A bulky tryptophan, set among leucines and phenylalanines on a largely helical surface, is the landmark of this site on a Bacillus globin.

Target sequence: MNVTINITSSKEEQQKVAVPIEVYQAFERLKRSWSSLMPKEELNFLFLNIQLIGDFGDALTLKRFSRDNPTQYAAALAHGWKPQEDVQLAANVKNFLKQWLEDHGASDDPEAQREFANKVTLYMMGHFAKQK

Starting binder, a 69-residue minibinder: SEEEVEEEEERYEKILKNLKKYKEIVKKRMRSLQKFHGVDDEGLEREVESHFDALMAFVEGKLERVRRR

Every structure and outcome here is computed, with nothing measured in a laboratory. Each variant mutates the best binder so far, called the reference, and is compared with it.

## Variant 1

Binder K14, in the first helix, rests against target A106. Is K14→Y predicted to give a tighter or a looser binder?

Prediction: Looser. The variant cannot be placed reliably on the target, so its contacts are unknown. A rigid ring may fit poorly beside this target loop.

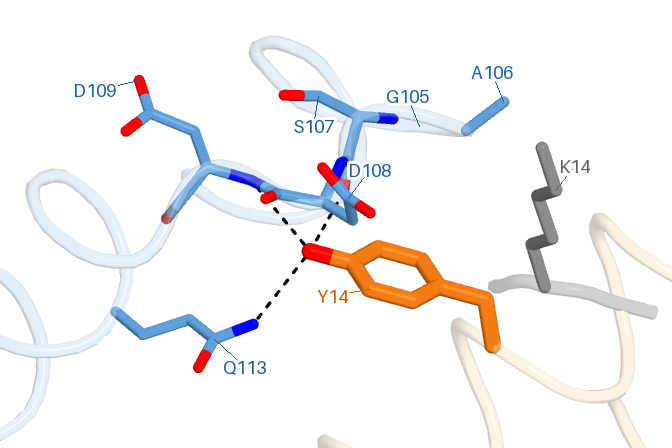
K14→Y near target A106, S107 and D108, with the old side chain gray, the new one orange and target residues blue. Throughout, dashed lines are the polar contacts of just the one model drawn; a bond that most other predictions lack is treated as absent in the text.

## Variant 2

In the binder's second helix, R46 grazes target E13 and F52 packs against L97. A colleague expects R46→F/F52→Y to bind more poorly. Do you agree?

Prediction: Yes, poorer binding is expected. No dependable complex emerges. A hydroxyl next to nonpolar L97 could be costly, but neither mutation is tested alone.

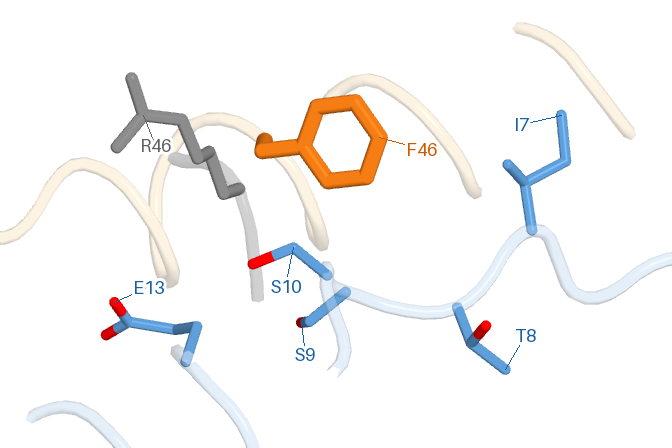
R46→F near target I7, S10 and E13.

## Variant 3

Binder R29, in the first helix, hydrogen-bonds to target T121, while A57, in the second, has no steady partner. What does R29→F/A57→I do to target engagement?

Prediction: It probably weakens it, and the binder's placement becomes uncertain. Phenylalanine cannot supply arginine's hydrogen bond, a plausible cause, though A57→I may contribute.

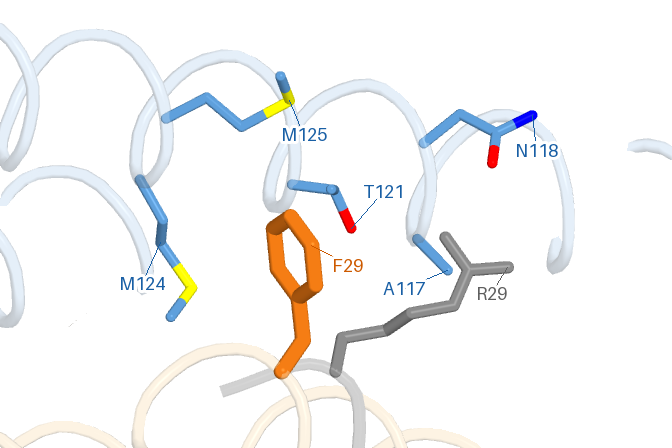
R29→F near target A117, N118 and T121.

## Variant 4

Binder Y22 hydrogen-bonds to the target's landmark W100 and lies against it, Q113 and F116. Binder G43 only brushes E13. Suppose Y22→N/G43→A were present. Would this be a poorer binder?

Prediction: Yes, a poorer one, with no trustworthy modelled arrangement. Small, polar asparagine may leave the aromatic patch uncovered, although the alanine's effect cannot be separated.

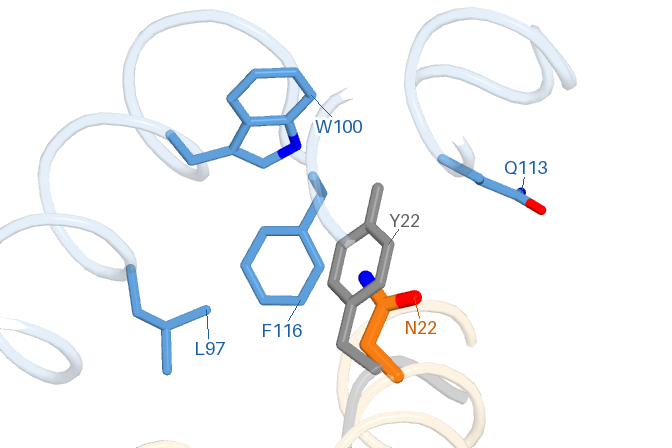
Y22→N, with the variant laid onto the earlier design's pose, near target W100, Q113 and F116.

## Variant 5

Binder R11, in the first helix, makes glancing contact with target A106. Good or bad for predicted binding: R11→K?

Prediction: Good, and this becomes the reference. Lysine keeps the charge and still hardly reaches A106, while binder K21 gains a hydrogen bond to target Q113. The local contacts do not explain the improvement.

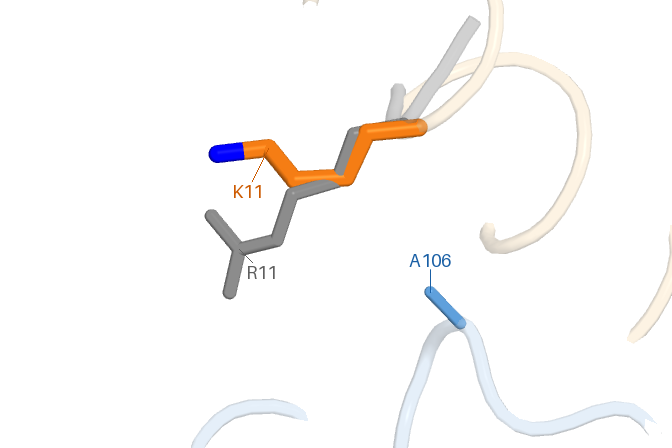
R11→K beside target A106.

## Variant 6

Binder Q34, in the first helix, leans on target F128; D53, in the second, makes no lasting contact. Does Q34→M/D53→L reduce the computed affinity?

Prediction: Yes, it does. M34 still meets F128, and L53 finds no partner. Binder K11 settles against target A106, but H51 loses A90. That loss, or a leucine left exposed, might account for the decline.

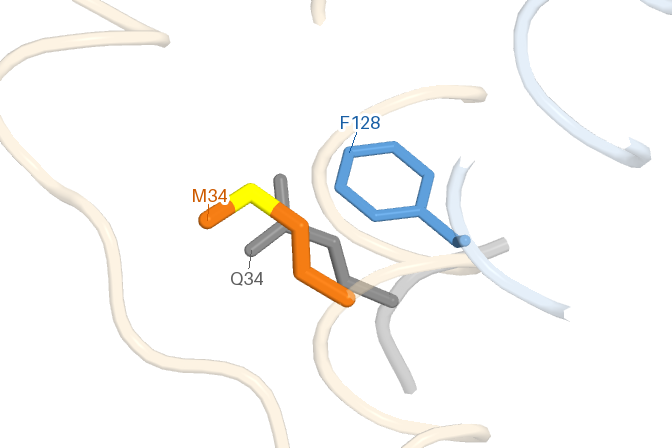
Q34→M beside target F128.

## Variant 7

Along the binder's first helix, L19 contacts target L97 and L101, and L33 contacts M124, M125 and F128. Is L19→Y/L33→Y modelled as tighter or looser than the reference?

Prediction: Much looser, without a credible bound position. One or both nonpolar patches may lack room for a larger ring with a polar tip.

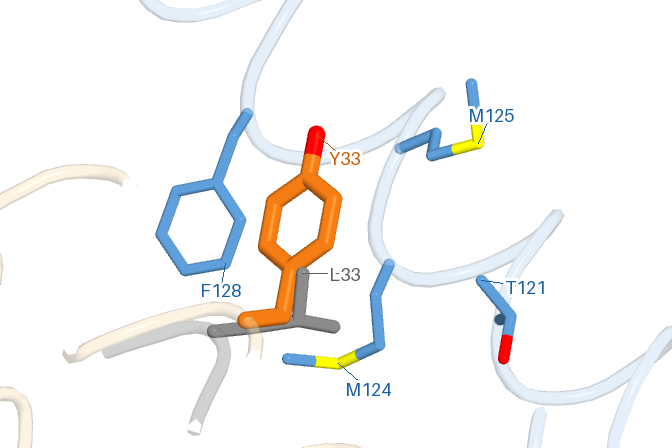
L33→Y near target M124, M125 and F128.

## Variant 8

Binder L44, in the second helix, nestles against target D86, L89 and F128. Is it true, as a colleague thinks, that L44→Q worsens predicted binding?

Prediction: Yes, by a wide margin. The binder no longer docks convincingly. Glutamine is similar in size but polar, which suggests that L89 and F128 need a hydrophobic partner.

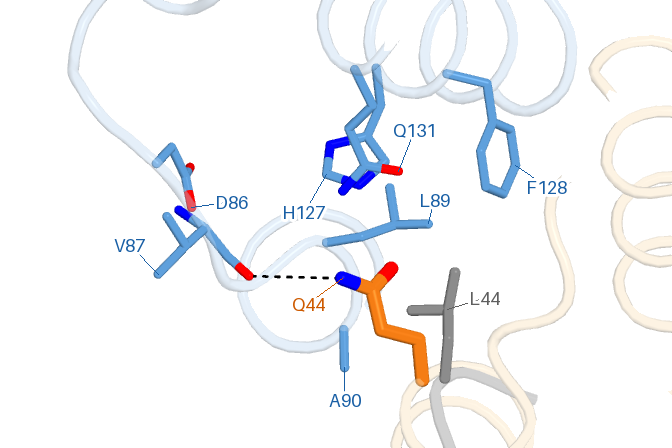
L44→Q near target D86, L89 and F128.

## Variant 9

Binder Y22 still covers target W100, Q113 and F116, hydrogen-bonding to W100. In the second helix, V48 touches target A90. Predict the consequence of Y22→L/V48→M for engagement.

Prediction: Probably stronger engagement, and both mutations are carried forward. L22 keeps the packing without the hydrogen bond, and M48 reaches L89, A90 and V93. Binder N18 gains contact with W100, and R29 meets A117 and hydrogen-bonds to N118, while K14 loses a salt bridge with D108. Nonpolar coverage seems sufficient at position 22, and methionine's reach may help, but neither mutation can be credited alone.

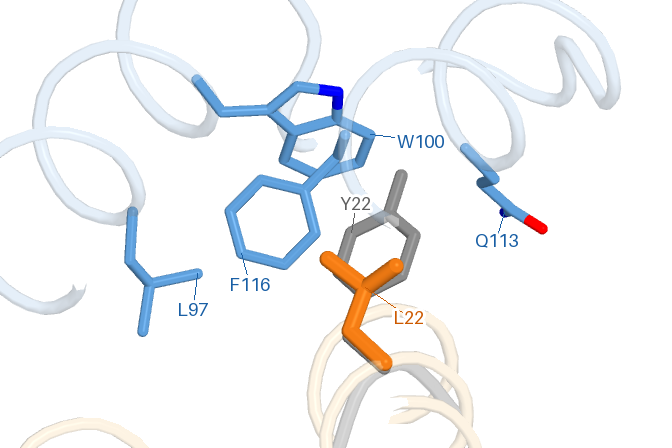
Y22→L near target W100, Q113 and F116.

## Variant 10

Binder N18 touches target W100 and hydrogen-bonds to Q113 and the backbone of G105 and S107. Binder E47 forms a salt bridge with K82 and contacts A90. Would N18→D/E47→L make a poorer binder?

Prediction: Yes, a far poorer one, whose modelled position is unreliable. Aspartate lacks asparagine's hydrogen-bond donor and leucine cannot form a salt bridge; either loss could matter.

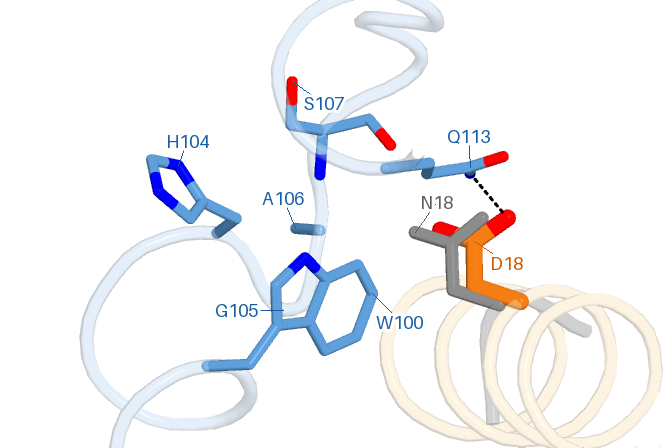
N18→D near target W100, G105, S107 and Q113.

## Variant 11

Binder A54, in the second helix, has no consistent target contact. Is A54→S good or bad for computed binding?

Prediction: Neither, so the reference stays. Serine just skims target I7, and such a small change at the interface's edge probably matters little.

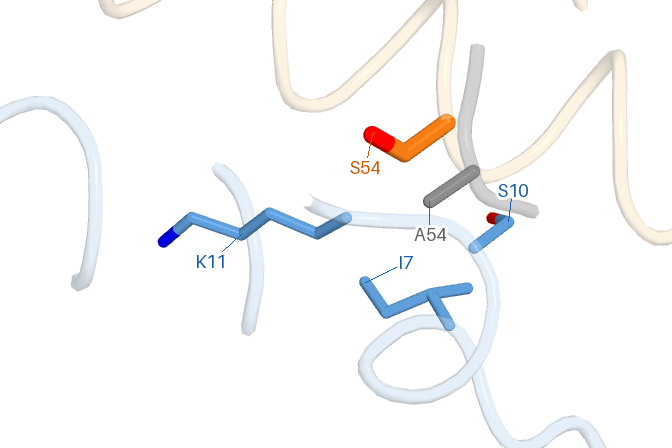
A54→S near target I7, S10 and K11.

## Variant 12

Binder R29 now lies against target A117 and T121, hydrogen-bonding to N118, T121 and the A117 backbone. Does R29→P lower the expected affinity?

Prediction: Yes, sharply. Proline retains only packing with T121. Binder I15, A54 and L55 pick up target M1, I7 and I5, respectively, without compensating. The lost hydrogen bonds are a likely cause, and proline may also distort the helix.

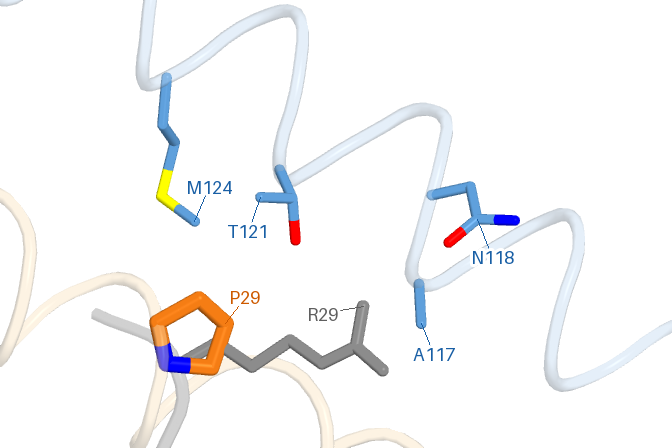
R29→P near target A117, N118 and T121.

## Variant 13

Binder L33 sits against target M124, M125 and F128, while E47 pairs with K82 and touches A90. Should L33→V/E47→H be expected to bind more tightly or more loosely?

Prediction: More loosely. V33 keeps the same partners, and H47 keeps A90 but not the salt bridge. Binder F36 gains M125, but packing is lost between V26 and V120, R29 and T121, and L44 and F128. The shorter side chain, the missing charge or both may unsettle the fit.

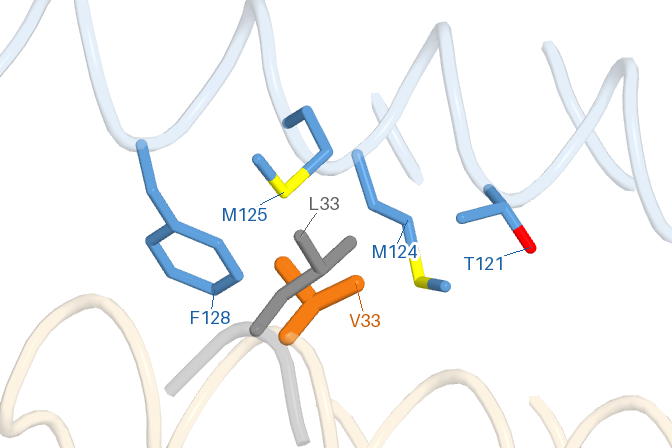
L33→V near target M124, M125 and F128.

## Variant 14

Binder I15, in the first helix, rests on the target loop at G105 and A106. A colleague expects I15→M to weaken binding. What is your opinion?

Prediction: Binding is modelled as stronger, making this the new reference. M15 contacts L101 and G105 and forms a backbone-to-backbone hydrogen bond with G105, while binder K11 takes up A106. An unbranched, flexible side chain may let the helix sit closer to the loop.

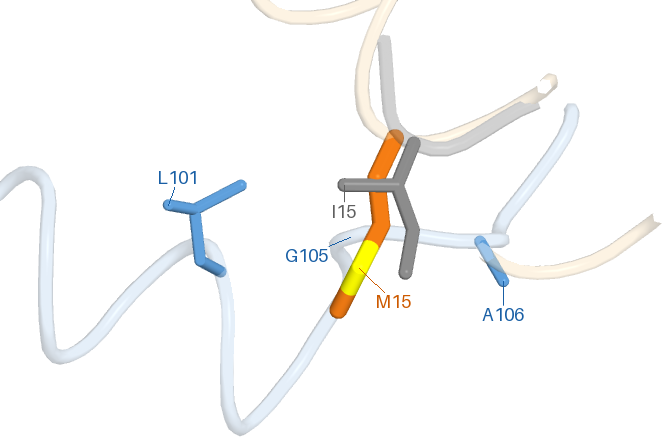
I15→M near target L101, G105 and A106.

## Variant 15

Binder M15 holds target L101 and G105. Binder E47 still engages K82 and A90, though it lies near the target's like-charged E13. What follows for engagement from M15→E/E47→Y?

Prediction: It is probably weaker. E15 touches L101, G105 and A106 but loses the backbone hydrogen bond. Y47 trades the salt bridge for contact with L89 and M124 and a hydrogen bond to the A90 backbone, while binder M48 loses L89. An acid may suit the loop poorly, or tyrosine may crowd M48.

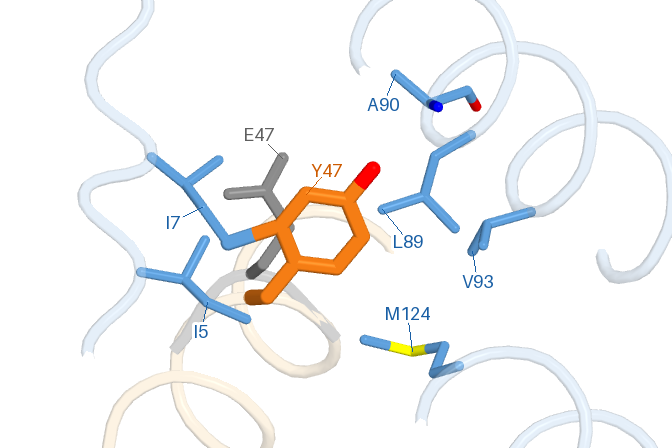
E47→Y, with the old binder laid onto the new pose, near target L89, A90 and M124.

## Variant 16

In the reference, binder K14 touches target A106 and again forms a salt bridge with D108; M15 meets L101 and G105. Suppose K14→M/M15→R were present. Would predicted binding suffer?

Prediction: No, it improves, and both mutations are kept. M14 lies along A106, S107 and D108. R15 contacts L101, G105 and A106, keeps the backbone bond with G105 and adds a hydrogen bond to the L101 backbone. Binder E47 loses A90. Broader loop coverage may outweigh the lost salt bridge, though each mutation's share is unknown.

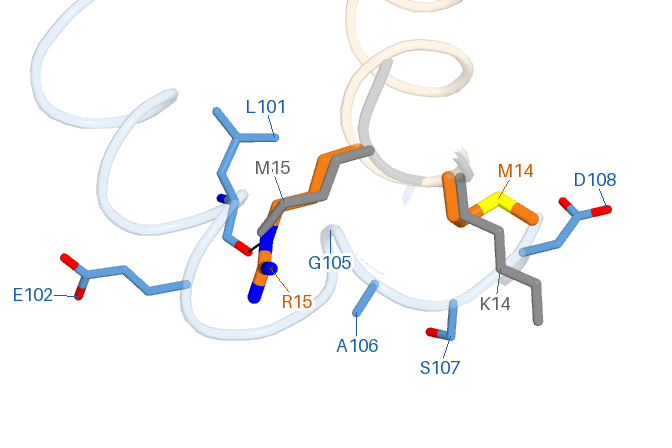
K14→M/M15→R near target L101, G105, A106, S107 and D108.

## What this target wants

The best design is variant 16, carrying R11→K/K14→M/I15→R/Y22→L/V48→M relative to the start. It is predicted to bind far better than the starting binder, with a confidently modelled interface.

Final sequence: SEEEVEEEEEKYEMRLKNLKKLKEIVKKRMRSLQKFHGVDDEGLEREMESHFDALMAFVEGKLERVRRR

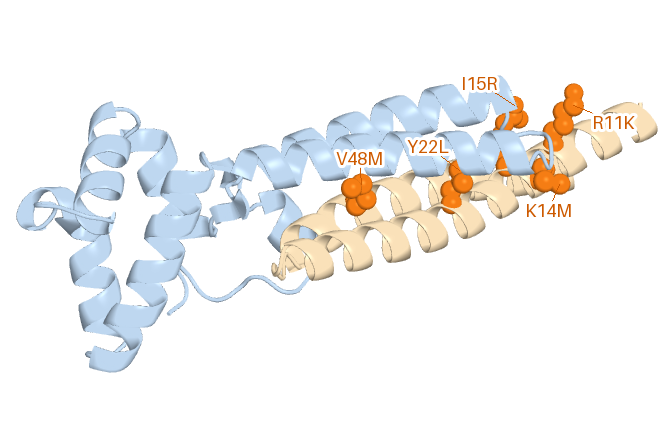
The final complex, with the target pale blue, the binder pale orange and side chains that differ from the start as orange spheres.

The predictions favor a hydrophobic face spanning both binder helices. L19, F52 and L55 cover target L97, L22 meets W100 and F116, L33 and L44 share F128, and M48 reaches L89, A90 and V93. Beside the target's G105–D108 loop, they favor long, flexible side chains: methionine at binder position 14, and methionine or arginine at 15. They also favor keeping the binder's polar anchors: N18 for the loop backbone and Q113, R29 for N118 and T121, and E47 for K82.

The clearest things to avoid, from single mutations, are polar glutamine at binder position 44, proline at 29 and tyrosine at 14. Paired mutations argue, less certainly, against tyrosine at 19, 33 or 52, acids at 15 or 18, asparagine at 22, phenylalanine at 29, valine at 33 and removing the charge at 47.